# Tuning a minibinder against a YCII-related protein

The starting design is a 91-residue minibinder that rests two helices against a YCII-related domain-containing protein from an Actinomycetes bacterium. All structures and outcomes here are computed predictions, and none has been tested by experiment.

Target sequence: MNRLMIIARLHEGAHDEAEELIAKGPPFDVEELGFHRHAAYLTAGEVAFLFEAPEVEWIVNDIVDDPVMAAAFGPWQKLIDGPPRIAHERFYWSRDSNKLGVGLGV

Starting binder sequence: GLSPEELARLVEARRIKKKMMRDSFYALDELKNIMGENDPDFQAFHRDFMREFKRISQIPDPEELERKGERALERVLRAVERAREEARRRA

Modelled complex:
Amino acid sequence: MNRLMIIARLHEGAHDEAEELIAKGPPFDVEELGFHRHAAYLTAGEVAFLFEAPEVEWIVNDIVDDPVMAAAFGPWQKLIDGPPRIAHERFYWSRDSNKLGVGLGV
Amino acid sequence: GLSPEELARLVEARRIKKKMMRDSFYALDELKNIMGENDPDFQAFHRDFMREFKRISQIPDPEELERKGERALERVLRAVERAREEARRRA
């Protein structure tokens, strides 16, 4: 089970519309795609999406390569300033983990 | 363009692929938790399964996709059961 974040800059003045899109929920079925956890984060100038799943990189790459899913993200296209970026997991701890992935804080 | 029947088959294949992906990846994660991420037998199984899964996921025919996807899932589930049995014997 791993995490992946997609981070994107917002155009100036896009914050309120980004918040409205987030409030409507993701343009995909979270459970159907096998996500264990999904969250969205917003600052004044950036949006970030967290994805947690087994083989999360495979799932996200499959989504990116799917024209139907790419079209579903269309409303974000005019809010995003530049290409989205992937943040790879470098450290993770969870109280609820049944399998210890780390010994000491790495 | 696609006929209504061809479109329906594409939609069904996509639905089957998503279900197969979800079920198989959670089963693989269970296997990893039992054997350990760094276990060389797990790593070999994972590599071989992901290679085959990619090939199966590209099958356009929903019936063939479902048959091969179910066999692949069964292999992971059998591996999980064997790993659970081995873990119990060591306890």

Helix 1 supplies most of the contacts. Its R14, K17 and K18 form salt bridges with target D66, D62 and E32, respectively. Binder M21 and F25 lie against target W58 and I59, while binder R22, Y26 and D29 hydrogen-bond to the target's backbone. From helix 2, H46, M50 and F53 meet the target around E55 and W58.

## 1. D29L/K32S/F53A

Binder D29 hydrogen-bonds to the backbone of target M1 and touches P54. Binder K32 grazes target M1 and N2, and F53 rests on target W58. If these substitutions were made, binding would probably be severely compromised.

The mutant cannot be placed reliably on the target. Losing a hydrogen bond and an aromatic contact together may be responsible. The starting design stays.

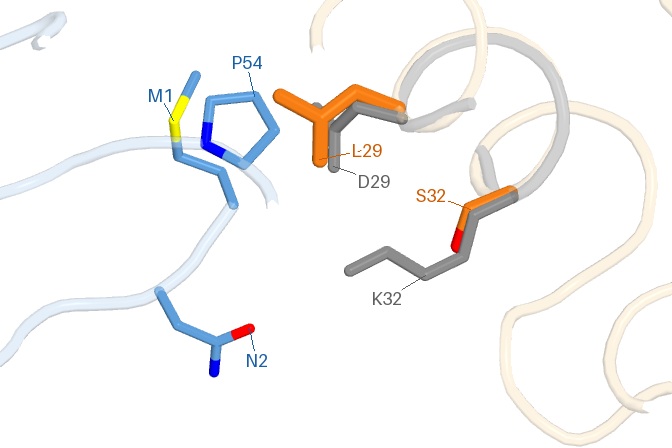
Binder D29L/K32S laid onto the earlier pose near target M1, N2 and P54, with old side chains gray, new ones orange and target residues blue. These views use one predicted model apiece and draw its polar contacts as dashes; a bond that most other predictions lack is treated as absent in the text.

## 2. F25Y/Y26T

Binder F25 lies against target P54, E55, W58 and I59, while Y26 touches target P54 and bonds to the G34 backbone. With F25Y/Y26T applied, predicted binding is reduced.

Y25 keeps the same partners, but T26 only brushes P54, and binder M21 and F53 lose contact with W58. Either the added hydroxyl at 25 or the missing ring at 26 could loosen the fit.

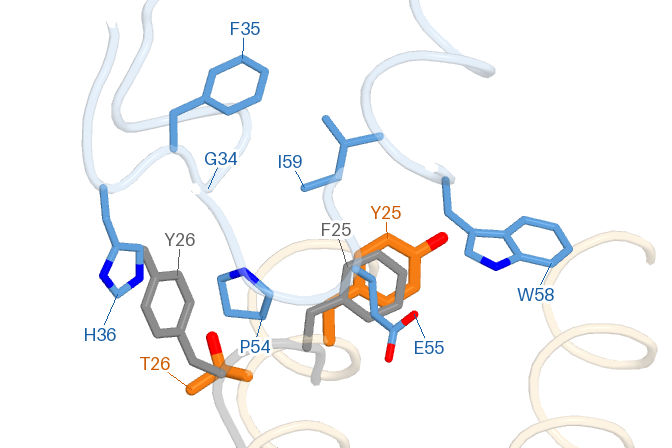
Binder F25Y/Y26T beside target G34, P54, E55, W58 and I59.

## 3. R14K/K32L/F53T

Binder R14 pairs with target D66 and touches V68, K32 skims the target's N-terminus, and F53 meets target W58. The predicted outcome for this mutant is a loss of affinity.

K14 hardly reaches D66 and L32 has no lasting contact, though T53 still meets W58. Lysine keeps the charge, so the salt bridge may depend on arginine's longer reach.

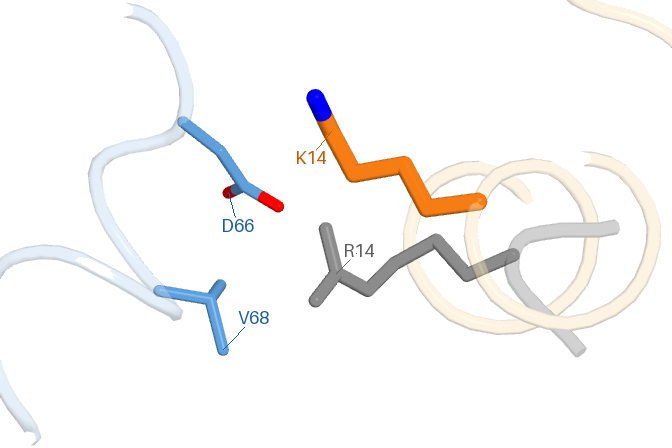
Binder R14K with target D66 and V68.

## 4. R14V/D29Y

Binder R14 forms the salt bridge to target D66, and D29 bonds to the backbone of target M1. Making both substitutions would be expected to weaken binding.

V14 still touches D66, and Y29 lies against target M1 and P54, but both polar links vanish, as does binder R22's bond to target E32. Simple packing seems a poor replacement for them.

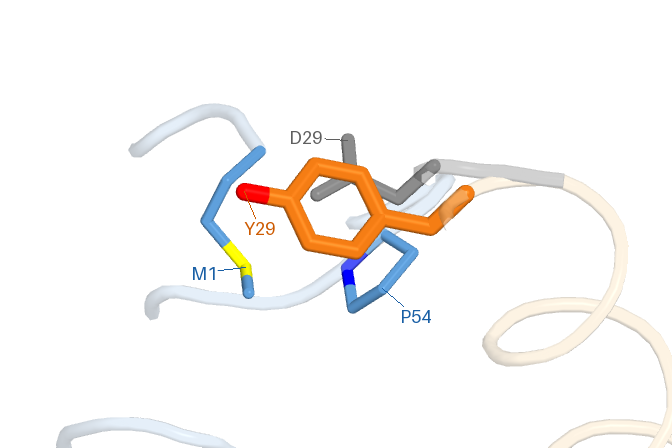
Binder D29Y with target M1 and P54.

## 5. K17H/F25Y/Y26F

Binder K17 pairs with target D62, F25 covers the patch around target I59, and Y26 bonds to target G34. With all three replaced, modelled binding falls sharply.

H17 scarcely meets D62, Y25 loses target P54, and F26 retains its packing but has no hydroxyl to offer G34. Binder M21 shifts from target W58 to D62, while R22 loses its backbone bond and D29 its packing on target M1. Several small losses probably add up.

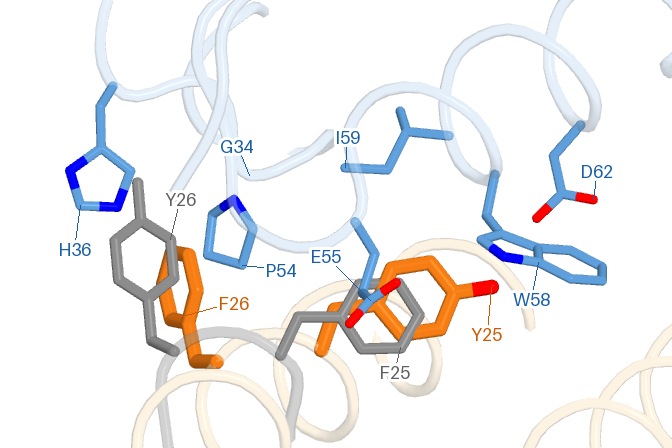
Binder F25Y/Y26F among target G34, P54, W58, I59 and D62.

## 6. K32F/I34Q

Binder K32 lightly touches target M1 and N2, and binder I34 has no consistent target partner. Here the prediction is a loss of affinity.

Neither new side chain settles against the target, and the contacts do not explain the decline.

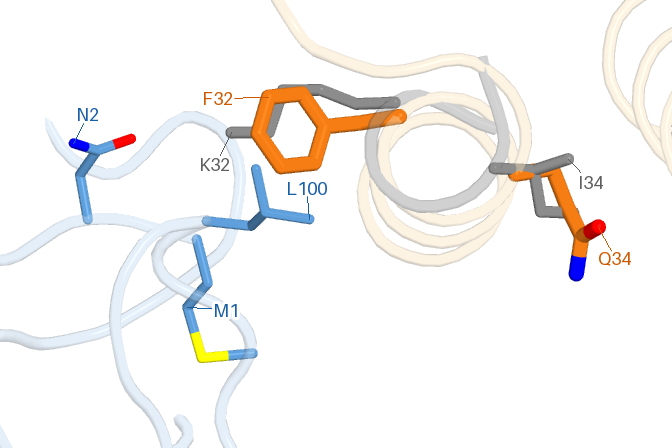
Binder K32F/I34Q with target M1, N2 and L100.

## 7. R22E/F25Y/K32Q

Binder R22 bonds to the backbone of target E32 and touches G34. Binder F25 sits on the patch around target I59, and K32 is at the rim. If these substitutions were made, binding would be expected to suffer greatly.

No dependable arrangement of the complex emerges. A glutamate near target E31 and E32 could be repelled, although F25Y may also contribute.

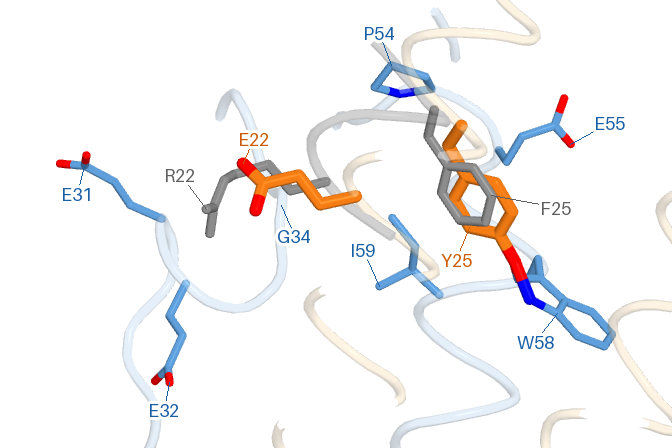
Binder R22E/F25Y with target E31, E32, G34, W58 and I59.

## 8. F25Y/S57M

Binder F25 contacts target P54, E55, W58 and I59, while S57 just reaches W58 from helix 2. With this pair applied, computed binding is weaker.

M57 finds no stable partner, and binder M21, Y25 and F53 all lose W58. New contacts from binder K18 to target D66 and M21 to target D62 apparently fail to compensate. Every mutant containing F25Y has fared worse, suggesting that the hydroxyl suits this largely nonpolar patch poorly, though it is never tested alone.

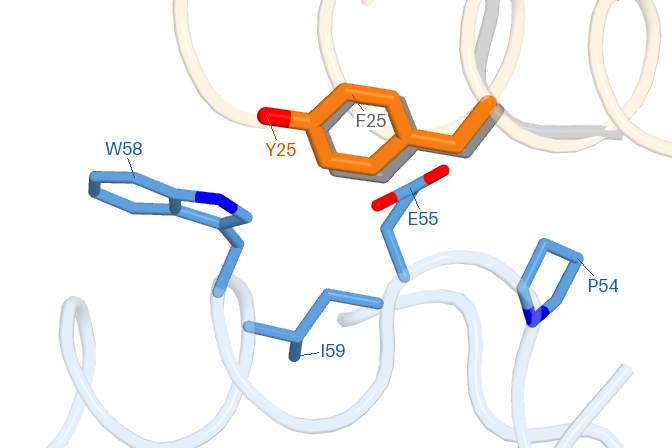
Binder F25Y with target P54, E55, W58 and I59.

## 9. K18R/Y26A

Binder K18 pairs with target E32 and touches L33, while Y26 engages target G34 and P54. The predicted outcome is essentially unchanged affinity.

R18 keeps L33 and moves its salt bridge to target D66, whereas A26 only grazes P54. Either the tyrosine is dispensable or R18 offsets its loss. The starting design remains the best design so far.

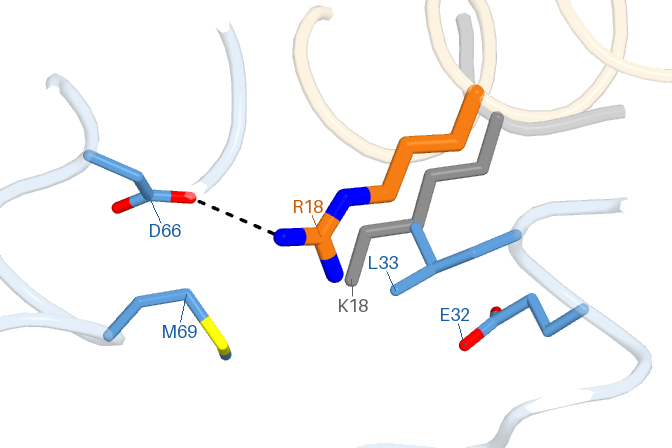
Binder K18R with target E32, L33, D66 and M69.

## 10. R22A/N33R

Binder R22 bonds to the backbone of target E32, and N33 rests against target K99. Were both replaced, binding would be predicted to weaken.

A22 makes only glancing contact, and R33 holds nothing steadily. Binder Y26 also loses target G34 and P54, so R22 may help seat the neighboring helical turn.

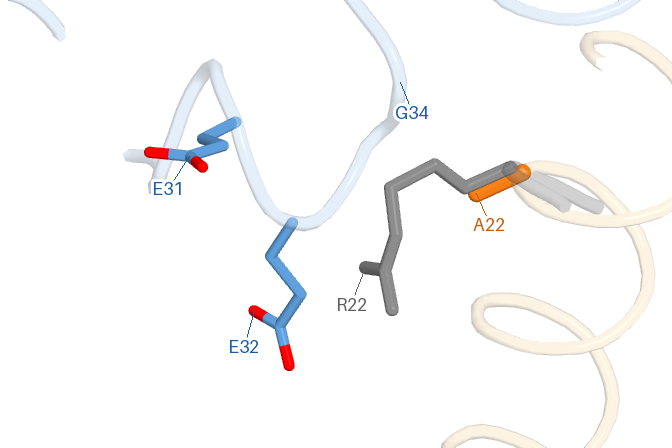
Binder R22A with target E31, E32 and G34.

## 11. K17Y/Y26W/K32L

Binder K17 pairs with target D62, Y26 engages target G34 and P54, and K32 brushes the target's N-terminus. With these substitutions applied, predicted binding is enhanced.

Y17 lies against D62 and hydrogen-bonds to target W58. W26 keeps the G34 bond and P54 contact while reaching target M1 and H36, and L32 only skims M1. Binder R14 gains a salt bridge to D62, though R22 loses its backbone bond. The broader aromatic contacts plausibly help, but neither substitution is isolated. This mutant becomes the best design so far.

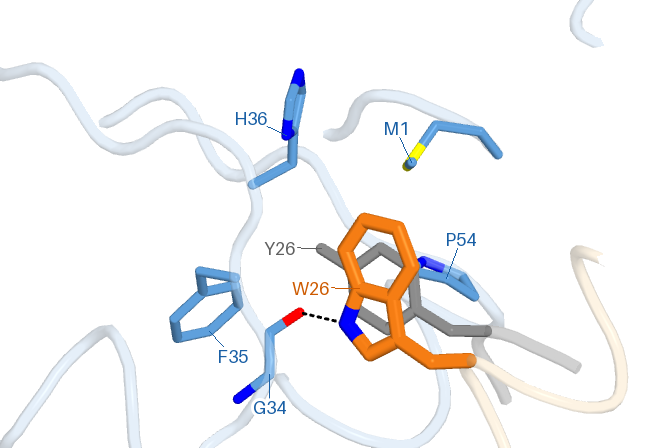
Binder Y26W with target M1, G34, F35, H36 and P54.

## 12. M21R/D29E

In the updated binder, M21 touches target I59, and D29 bonds to the backbone of target M1. For M21R/D29E, the prediction is a gain of affinity.

R21 retains I59 and adds a salt bridge to target D62, while E29 preserves the aspartate's contacts. Binder Y17 gains a bond to D62 as R14 lets go of it, and binder K18 and H46 lose some packing. Arginine may fit because its hydrocarbon stem covers I59 while its tip reaches the acid. Both substitutions are carried forward.

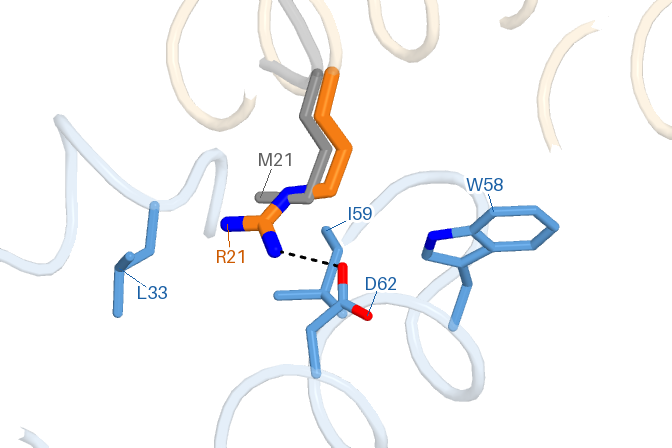
Binder M21R with target L33, W58, I59 and D62.

## 13. R14F/F53R/S57T

Binder R14 pairs with target D66, F53 leans on target W58, and S57 grazes that same ring. If these changes were made, predicted binding would be badly compromised.

The mutant's position on the target is uncertain. Phenylalanine cannot keep the salt bridge, and arginine replaces a nonpolar contact with a charged group, so either could be costly. The mutant is set aside.

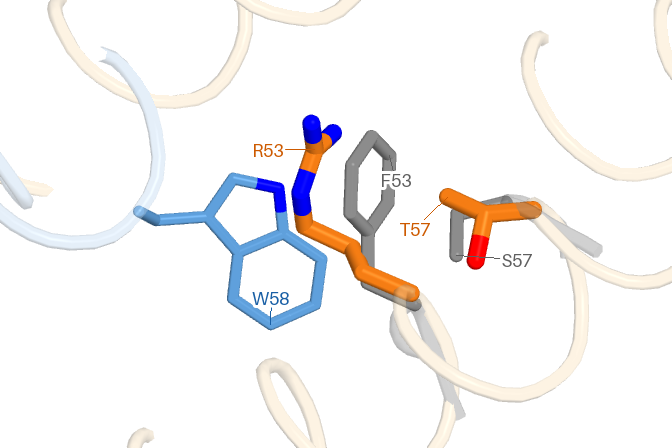
Binder F53R/S57T laid onto the earlier pose beside target W58.

## 14. W26Y/R47E

Binder W26 touches target M1, H36 and P54 and bonds to G34, while R47 has no regular target contact. With this pair applied, modelled binding is roughly maintained.

Y26 bonds to the backbones of G34 and H36 and touches target P54 and V106. Binder K18 pairs with target E32, and R21 bonds to the backbone of target L33. These polar links may balance the smaller ring. Mutant 12 remains the best design so far.

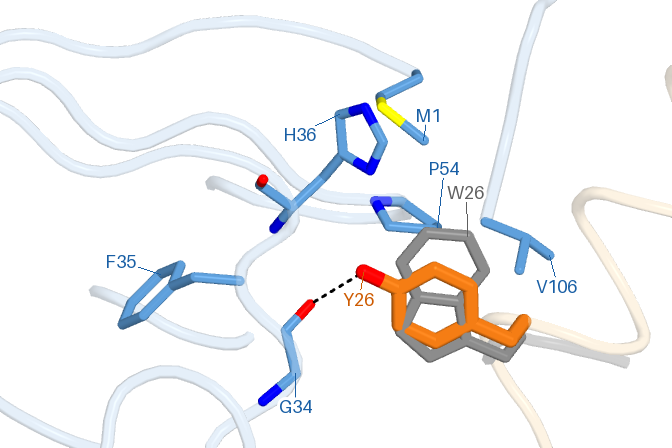
Binder W26Y with target M1, G34, H36, P54 and V106.

## 15. Y17K/W26Y/E29D

These substitutions restore three starting residues. Binder Y17 currently bonds to target W58 and D62, W26 to target G34, and E29 to target M1. The predicted outcome is lower affinity.

Y26 and D29 both make backbone bonds, but K17 has no lasting partner. Since W26Y is tolerated in mutant 14 and D29 keeps the contacts of E29, losing Y17 is the likeliest cause. The reversions are not kept.

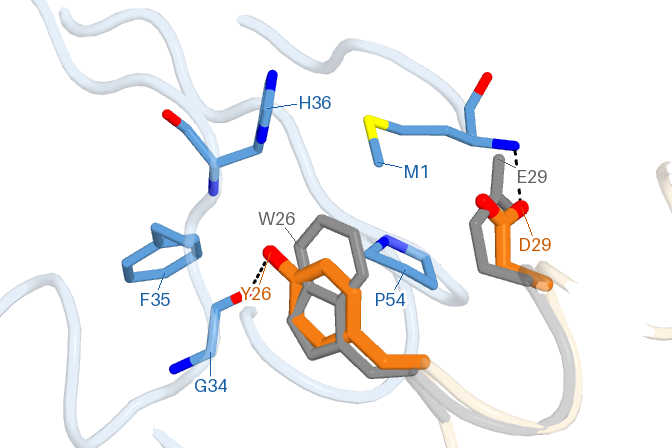
Binder W26Y/E29D with target M1, G34, H36 and P54.

## 16. Y17R/F25L

Binder Y17 bonds to target W58 and D62, and F25 lies against target E55, W58 and I59. If both were replaced, binding would be expected to drop steeply.

The mutant has no trustworthy placement from which to read contacts. Removing two rings beside W58 may undermine the center of the interface.

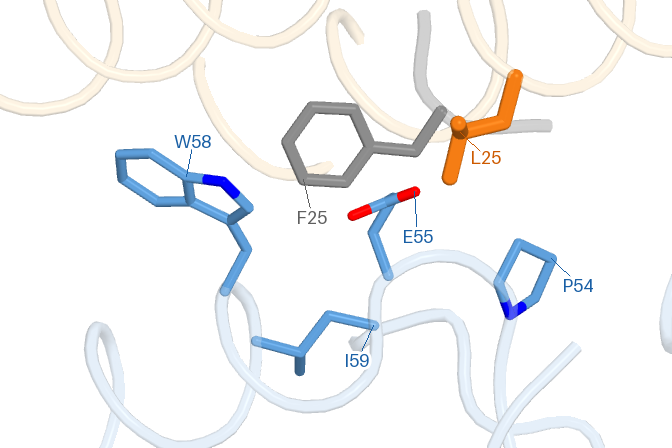
Binder F25L with target P54, E55, W58 and I59.

## What this target wants from a binder

The best design overall is mutant 12, which carries K17Y/M21R/Y26W/D29E/K32L. Its interface is modelled with confidence, and it is predicted to bind better than the start.

Final binder sequence: GLSPEELARLVEARRIYKKMRRDSFWALEELLNIMGENDPDFQAFHRDFMREFKRISQIPDPEELERKGERALERVLRAVERAREEARRRA

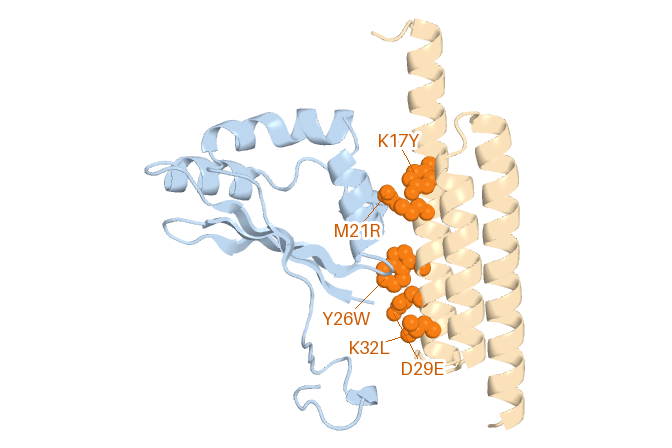
The final complex, with the target pale blue, the binder pale orange and side chains that differ from the start as orange spheres.

The predictions favor a nonpolar center around target W58 and I59, supplied by binder F25, M50 and F53, with a hydrogen-bonding tyrosine at 17 alongside. They favor arginines at binder 14 and 21, facing target D66 and D62. Arginine also stays at 22, against target E32 and G34, while binder H46 bonds to target E55 and K54 rests on W58.

Farther along helix 1, the favored designs have an acidic residue at 29 to bond with the backbone of target M1. Tryptophan or tyrosine at 26 can bond to target G34, although alanine is tolerated there alongside K18R.

The predictions argue against tyrosine or leucine at binder 25, small or charged residues at 53, and giving up R14, R22 or the acid at 29. Because every mutant combines substitutions, these preferences for single positions remain inferences.